# Fitting an antibody to a RelE/ParE family toxin

How does a binder hold a surface where charged and greasy side chains sit side by side? That was the problem posed by this type II toxin-antitoxin system RelE/ParE family toxin from Alphaproteobacteria. Its site mixed acids, arginines, aromatic rings and glycines, each asking for different chemistry.

The target: MKDVEFHNWAIEYGITDSMLCVAAKEIEDGLVDARLGGFLLKKRVAAPGRGKSGSYRTIVGYRQADRLIFVHGFAKNEADNINKSEKKALRKLCDIYMGADDKKLVEMISKNTILEIKCNEPDTEERS

The starting antibody Fv: VH: EVQLVQSGAEVKKPGSSVKVSCKASGYTFTRGEIHWVRQAPGQGLEWIGYINPQYGNKKYAQKFQGRVTLTSDKSTSTAYMELSSLRSEDTAVYYCARFRIRRFGLDVWGQGTTVTVSS VL: DIQMTQSPSSLSASVGDRVTITCRASEHIFDVLSWYQQKPGKVPKLLIYNADNLEEGVPSRFSGSGSGTDFTLTISSLQPEDVATYYCQHSYDFPSTFGQGTRLEIK

Predicted structure:
Amino acid sequence: MKDVEFHNWAIEYGITDSMLCVAAKEIEDGLVDARLGGFLLKKRVAAPGRGKSGSYRTIVGYRQADRLIFVHGFAKNEADNINKSEKKALRKLCDIYMGADDKKLVEMISKNTILEIKCNEPDTEERS
Amino acid sequence: EVQLVQSGAEVKKPGSSVKVSCKASGYTFTRGEIHWVRQAPGQGLEWIGYINPQYGNKKYAQKFQGRVTLTSDKSTSTAYMELSSLRSEDTAVYYCARFRIRRFGLDVWGQGTTVTVSS
Amino acid sequence: DIQMTQSPSSLSASVGDRVTITCRASEHIFDVLSWYQQKPGKVPKLLIYNADNLEEGVPSRFSGSGSGTDFTLTISSLQPEDVATYYCQHSYDFPSTFGQGTRLEIK
């Protein structure tokens, strides 16, 4: 999943759901750039196929065997350091997303607060 | 088949340093964190810190900040913990353990390395 | 730092008893809590992760529950091989911390 502000950032930089699915699999396999505390991770996402853009750095909320939500993308050439206030705000937001029950999560999806990311994987519910 | 094999027991004098190794096998070393935990004789478990072998980022418990250094070598699948300015209260068994983000827990433990600090 | 407090510090129970060990976090940690068993002279072993998930190979008489700040490890029917010290650990934030341990013995 991704929140709506991340989605708008992803569209601006040409980052597809397929690219996000690759990043999500890498996270589950243990490839993360940093653990920021709480449910927050830094994760790079492969650059779009337009030109020689490098990888993009993102902040992801991850709760094992439950949900993965992209919450922040860094602007091209932006330093990927977040200040203490920004980290606290992202952590509060992520805790809300991770603490939501299934009913609340469905409500957030229906309101476009959170958007689903469709990953094309065979037999994934039993294996991943 | 997943194993963490640690270096042997050490006897050290106060004020010296110790470096404990932890060799991983049976899994992709860069796909998990290595955490270090110690246990003084008759005492509980104490978290020291961790290292990410892929990117080298690390965190230490405040008690050890300034005395501990965690490193790793991807080419040998080996993590290292160095503790300096040793004191008698550093006498303990030192464990390395694998953390996987899919567990948020320490699922594989090394056999432990006894470090004895005495004059 | 988040402190983990276990209760009781030690207990003695008979084979077949239901045993309950509690763990309290000083701050809300959601369900990001693991339980470990350390048998005498052995290394710690992961029993339960994310508060209530049983690690593979762990007997089904072990279970975990709780979220937020209050957590429980339960052994439904105590067996002789369950003599050990049990530790909880949070991995919600840095630093990670362990409870002080609960020593379990058989009468």
């Amino acid at each position: 999943m991704k929140d709506v502000e991340f989605h708008n950032w992803a569209i601006e930089y040409g980052i597809t759901d397929s690219m996000l699915c690759v990043a999500a699999k890498e996270i589950e396999d243990g490839l993360v750039d940093a653990r920021l505390g709480g449910f927050l991770l830094k994760k790079r996402v492969a650059a779009p196929g337009r030109g020689k853009s490098g990888s993009y750095r993102t902040i992801v909320g991850y709760r094992q065997a439950d949900r993965l939500i992209f919450v922040h993308g860094f602007a091209k050439n932006e330093a990927d350091n977040i200040n203490k206030s920004e980290k606290k705000a992202l952590r509060k937001l992520c805790d809300i997303y991770m603490g939501a029950d299934d009913k609340k999560l469905v409500e957030m999806i229906s309101k476009n607060t959170i958007l689903e990311i469709k990953c094309n994987e065979p037999d994934t519910e039993e294996r991943s | 088949e997943v194993q963490l094999v640690q270096s042997g027991a050490e006897v050290k004098k106060p004020g010296s340093s110790v470096k404990v190794s932890c060799k991983a096998s049976g899994y992709t070393f860069t796909r998990g964190e290595i955490h270090w935990v110690r246990q003084a004789p008759g005492q509980g478990l104490e978290w020291i810190g961790y290292i990410n072998p892929q990117y080298g980022n690390k965190k230490y418990a405040q008690k050890f900040q300034g005395r501990v250094t965690l490193t790793s070598d991807k080419s040998t699948s080996t993590a290292y913990m160095e503790l300096s300015s040793l004191r008698s209260e550093d006498t303990a068994v030192y464990y390395c353990a694998r953390f996987r983000i899919r567990r948020f827990g320490l699922d594989v433990w090394g056999q432990g390395t006894t470090v004895t600090v005495s004059s | 730092d988040i402190q983990m407090t276990q209760s009781p510090s030690s207990l003695s129970a008979s084979v077949g008893d239901r045993v309950t060990i509690t763990c309290r976090a000083s701050e809300h940690i959601f369900d990001v809590l693991s339980w470990y068993q350390q048998k005498p002279g052995k290394v710690p072993k992961l029993l339960i992760y994310n508060a209530d998930n049983l690690e593979e190979g762990v007997p089904s008489r072990f279970s975990g529950s709780g979220s937020g700040t209050d957590f429980t490890l339960t052994i439904s029917s105590l067996q002789p091989e369950d003599v050990a010290t049990y530790y909880c650990q949070h991995s919600y934030d840095f630093p990670s911390t362990f409870g002080q341990g609960t020593r379990l013995e058989i009468k």

Numbering runs sequentially along each chain. Antibody residues are always marked heavy-chain or light-chain, and all others are the target's. Every structure and outcome here was computed, with a model judging the interface, and nothing was measured.

## 1. Heavy-chain R31K

We began in CDR-H1, where heavy-chain R31 lay against target D29 and L31. Substituting lysine was predicted to be deleterious. The lysine kept L31 but lost D29, and heavy-chain Q54 slipped off L31. Since the charge was preserved, the broader shape of arginine probably mattered.

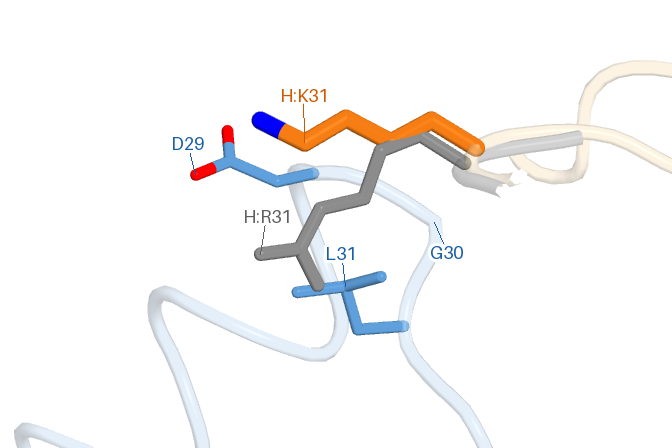
Heavy-chain R31K beside D29, G30 and L31, with the old side chain gray, the new one orange and the target's residues blue. The close-ups each come from a single predicted structure, whose polar contacts are dashed; the description keeps to bonds found in a majority of the models.

## 2. Heavy-chain T30I

Next door, heavy-chain T30 only grazed G30. With isoleucine there, the modelled interaction got weaker. The new side chain brushed G30 and L31, and heavy-chain R31 even gained a salt bridge to D29, so the contacts did not explain the loss.

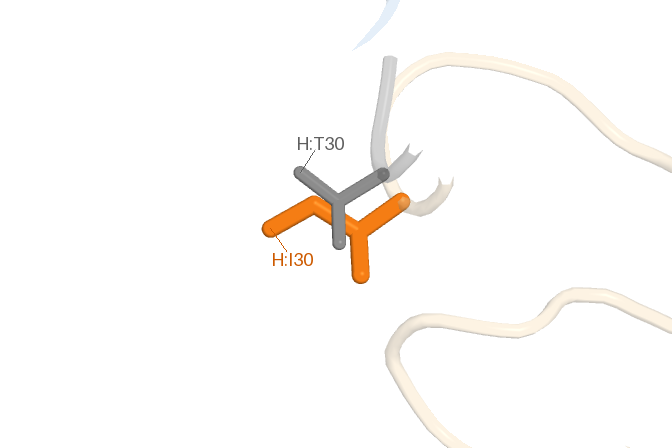
Heavy-chain T30I, with no target residue near enough to draw.

## 3. Light-chain F94Y

In CDR-L3, light-chain F94 rested against R35 and G37. Adding a hydroxyl to make tyrosine gave a far poorer predicted binder. The tyrosine stayed against R35 and hydrogen-bonded to it, but left G37. Glycine lets a ring lie close to the backbone, and the new bond apparently could not repay losing that fit.

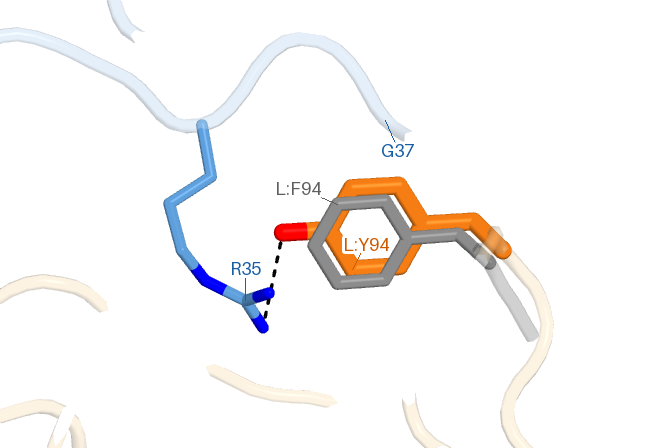
Light-chain F94Y with R35 and G37.

## 4. Heavy-chain R31Y

This variant put tyrosine in place of heavy-chain R31, the arginine against D29 and L31. It was predicted to be neutral, and the arginine stayed. The ring covered D29, G30 and L31. Heavy-chain G32 gained a backbone hydrogen bond to G30, while heavy-chain R102 lost its own to Q64. Taken with lysine, this suggested that coverage counted more than charge.

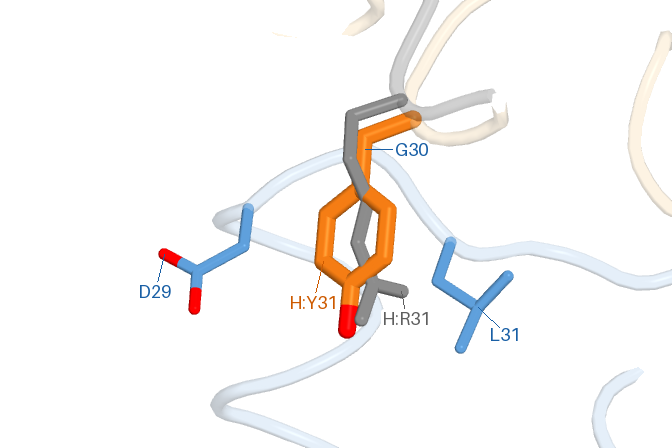
Heavy-chain R31Y with D29, G30 and L31.

## 5. Heavy-chain F104A

In CDR-H3, heavy-chain F104 leaned on Y62 and Q64. Trimming it to alanine was predicted to be harmful. Alanine made no lasting target contact, presumably because a methyl group could not span the gap that the ring had filled.

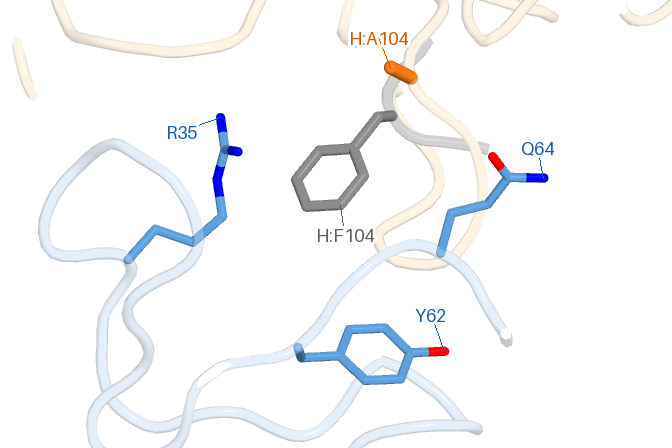
Heavy-chain F104A with R35, Y62 and Q64.

## 6. Heavy-chain F99T

Heavy-chain F99, which lay against R35, became threonine. The variant was far inferior by the score. The model could not place the antibody reliably, leaving no new contacts to read. An aromatic face suits arginine's flat, positive guanidinium group, and threonine likely removed that support.

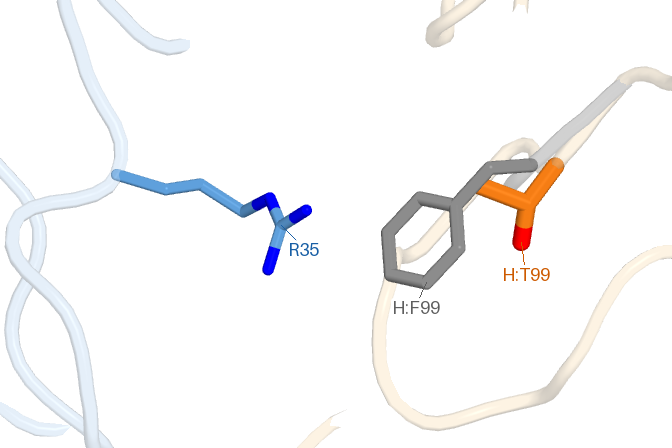
Heavy-chain F99T laid onto the earlier design's pose, with R35.

## 7. Light-chain D93G

Light-chain D93 formed a salt bridge with R91. Changing it to glycine was predicted to be strongly deleterious. Again, no trustworthy pose emerged. Glycine both removes the charge and loosens the backbone, and either could have been responsible.

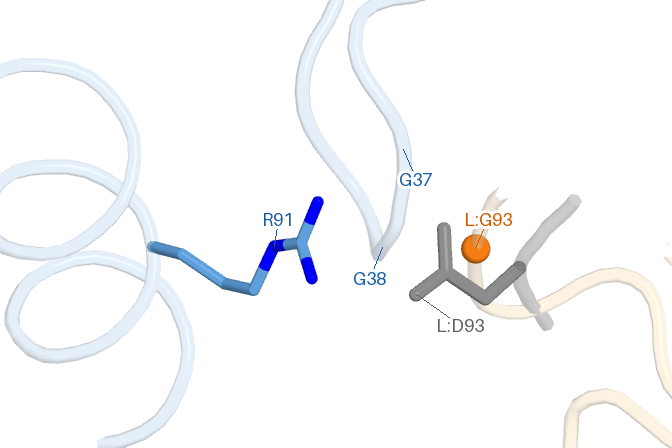
Light-chain D93G with G37, G38 and R91.

## 8. Heavy-chain N57D

In CDR-H2, heavy-chain N57 made only glancing contact with D33 and A34. Its acidic counterpart, aspartate, was predicted to be beneficial, and this variant became the best design so far. The aspartate settled against A34 and hydrogen-bonded to the R35 backbone, as did heavy-chain K59. A carboxylate is a good acceptor for a backbone NH, and it may also have steadied the nearby lysine.

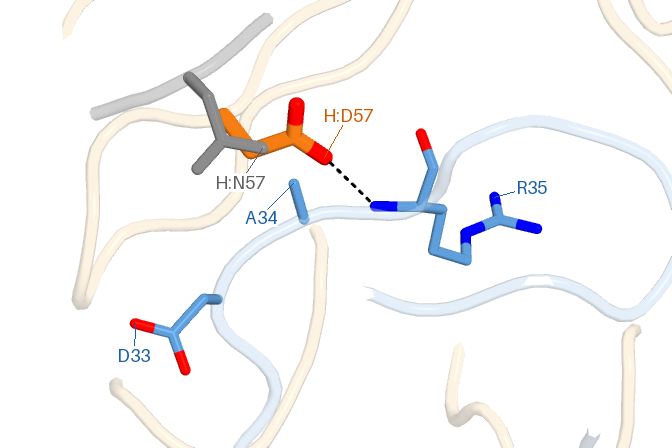
Heavy-chain N57D with D33, A34 and R35.

## 9. Heavy-chain D57M

The new heavy-chain D57, touching A34 and the R35 backbone, was then exchanged for methionine. The modelled interaction weakened, so aspartate was kept. Methionine still met A34, but neither it nor heavy-chain K59 bonded to R35, and that lysine now sat near the like-charged K87. Nonpolar contact alone seemed insufficient here.

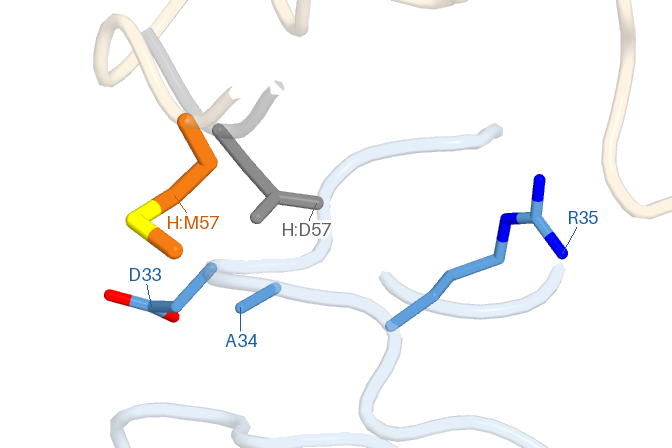
Heavy-chain D57M with D33, A34 and R35.

## 10. Heavy-chain I101T

Heavy-chain I101 nestled among V32, L41 and Y62. Threonine in its place made a much poorer predicted binder. It left that cluster and merely skimmed G30, while heavy-chain F104 lost Q64. Threonine is branched like isoleucine, but was probably too short and polar for this greasy patch.

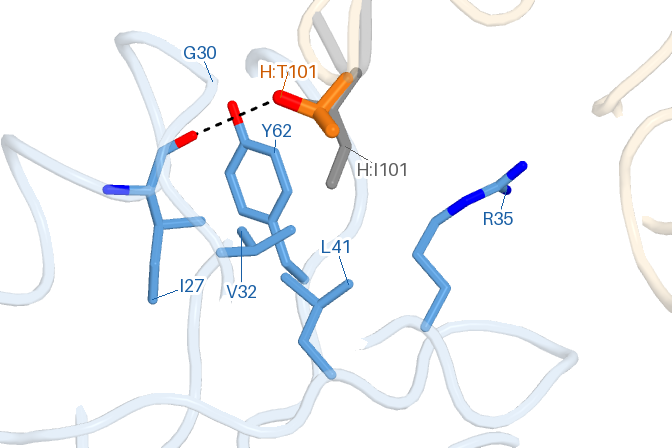
Heavy-chain I101T with I27, G30, V32, R35, L41 and Y62.

## 11. Heavy-chain F99L

What about leucine in place of heavy-chain F99, the ring against R35? It was predicted to be harmful. Leucine hardly reached the arginine, although heavy-chain I101 picked up contact with it. The loss was smaller than with threonine, suggesting that nonpolar bulk did part of the ring's job.

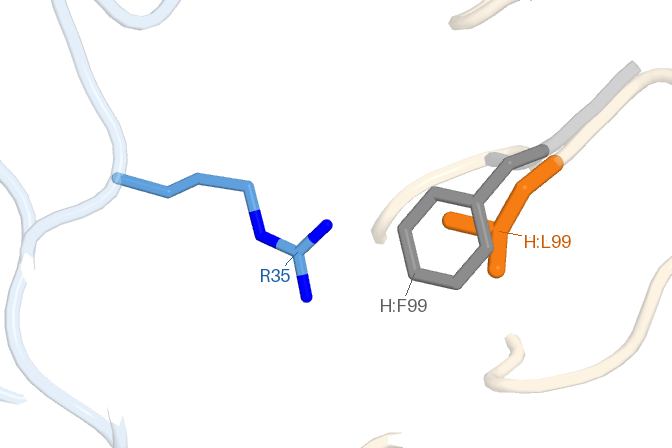
Heavy-chain F99L with R35.

## 12. Light-chain F94P

Here proline replaced light-chain F94, the partner of R35 and G37. The result was inferior by the score. Proline lost R35 and only brushed G37, and light-chain F30 came off R63. Light-chain D93 gained a hydrogen bond to the G38 backbone, but that apparently could not offset the missing aromatic surface.

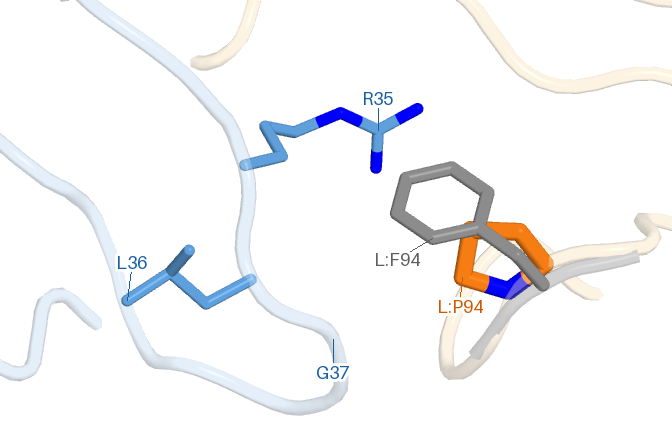
Light-chain F94P with R35, L36 and G37.

## 13. Heavy-chain R102K

In the best design so far, heavy-chain R102 lay along E28 and formed a salt bridge with it. Lysine was predicted to be harmless, but offered no gain and was not kept. It touched E28 and Y62 only lightly, so this salt bridge seemed to contribute little.

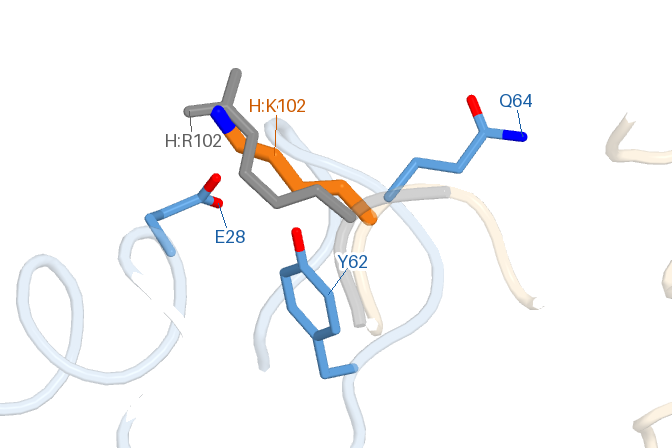
Heavy-chain R102K with E28, Y62 and Q64.

## 14. Light-chain N50R

In CDR-L2, light-chain N50 touched and hydrogen-bonded to Q64. With arginine, the modelled interaction got stronger, and the substitution joined heavy-chain N57D in the best design so far. The arginine kept both interactions with Q64, while heavy-chain F104 shifted from Q64 to R63. That repacking may have helped, but the contacts gave no clear explanation, especially as the new charge sat near the positive R63.

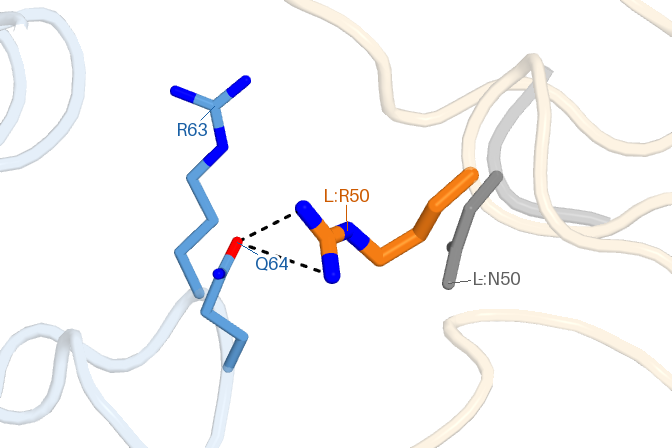
Light-chain N50R with R63 and Q64.

## 15. Light-chain V32S

In CDR-L1, light-chain V32 sat against F39. Serine there was predicted to be deleterious. It scarcely met the ring, and heavy-chain contacts with D29, E28 and Y62 were lost, though light-chain R50 gained a bond to the Q64 backbone. Valine's methyl groups likely helped seat the antibody on F39.

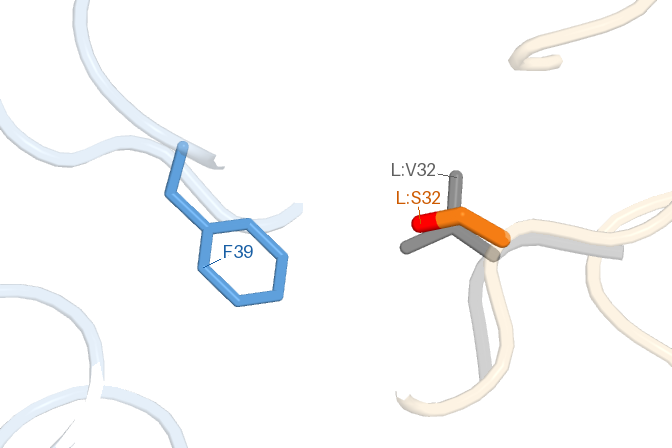
Light-chain V32S with F39.

## 16. Heavy-chain F99H

Histidine, a smaller and more polar ring, replaced heavy-chain F99 against R35. The variant was a far poorer predicted binder. Histidine made only faint contact with R35, and other heavy-chain contacts with L31, Y62 and E28 fell away. Across these substitutions, the position appeared to need a large nonpolar face, with aromaticity alone not enough.

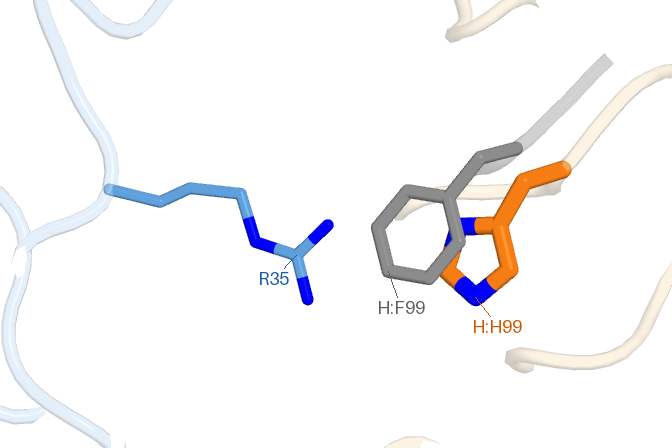
Heavy-chain F99H with R35.

## 17. Light-chain F94E

Glutamate took the place of light-chain F94, which covered R35 and G37. This was predicted to be very harmful. No salt bridge formed with R35, the glutamate only grazed both residues, and heavy-chain D57 lost its backbone hydrogen bond. Like tyrosine and proline, it gave up the close fit to G37, a plausible common cause.

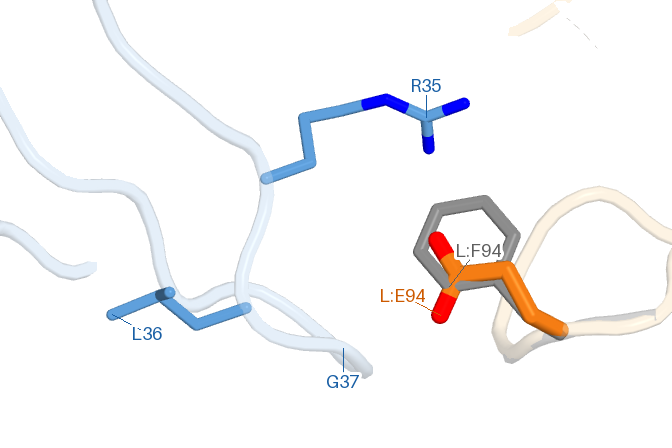
Light-chain F94E with R35, L36 and G37.

## What this target wants from a binder

The best design overall carried heavy-chain N57D + light-chain N50R. It was a far better predicted binder than the start, with a confidently modelled interface.

Its sequence: VH: EVQLVQSGAEVKKPGSSVKVSCKASGYTFTRGEIHWVRQAPGQGLEWIGYINPQYGDKKYAQKFQGRVTLTSDKSTSTAYMELSSLRSEDTAVYYCARFRIRRFGLDVWGQGTTVTVSS VL: DIQMTQSPSSLSASVGDRVTITCRASEHIFDVLSWYQQKPGKVPKLLIYRADNLEEGVPSRFSGSGSGTDFTLTISSLQPEDVATYYCQHSYDFPSTFGQGTRLEIK

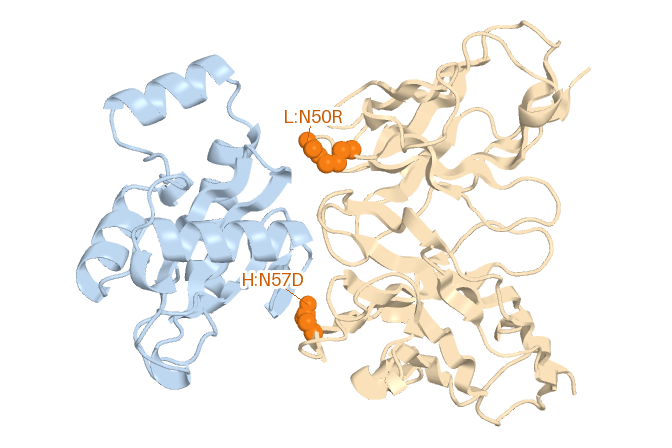
The whole final complex, with the target pale blue, the binder pale orange and the side chains that differ from the start as orange spheres.

Above all, the predictions favored nonpolar rings around R35, supplied by phenylalanine at heavy-chain 99 and light-chain 94. A short acid at heavy-chain 57 suited the backbone of that same arginine. Heavy-chain E33 formed a salt bridge with it, but was never varied.

Elsewhere, they favored hydrophobic bulk: isoleucine at heavy-chain 101 and phenylalanine at heavy-chain 104 against Y62, and valine at light-chain 32 against F39. Aspartate was preferred at light-chain 93, opposite R91, and arginine at light-chain 50, beside Q64. There was some freedom at heavy-chain 31, which accepted arginine or tyrosine but not lysine, and at heavy-chain 102, which accepted arginine or lysine.

The predictions argued against shrinking the nonpolar contacts or making them polar, even for an extra hydrogen bond or an attractive charge. They also disfavored glycine at light-chain 93 and greasier side chains at heavy-chain 30 and 57.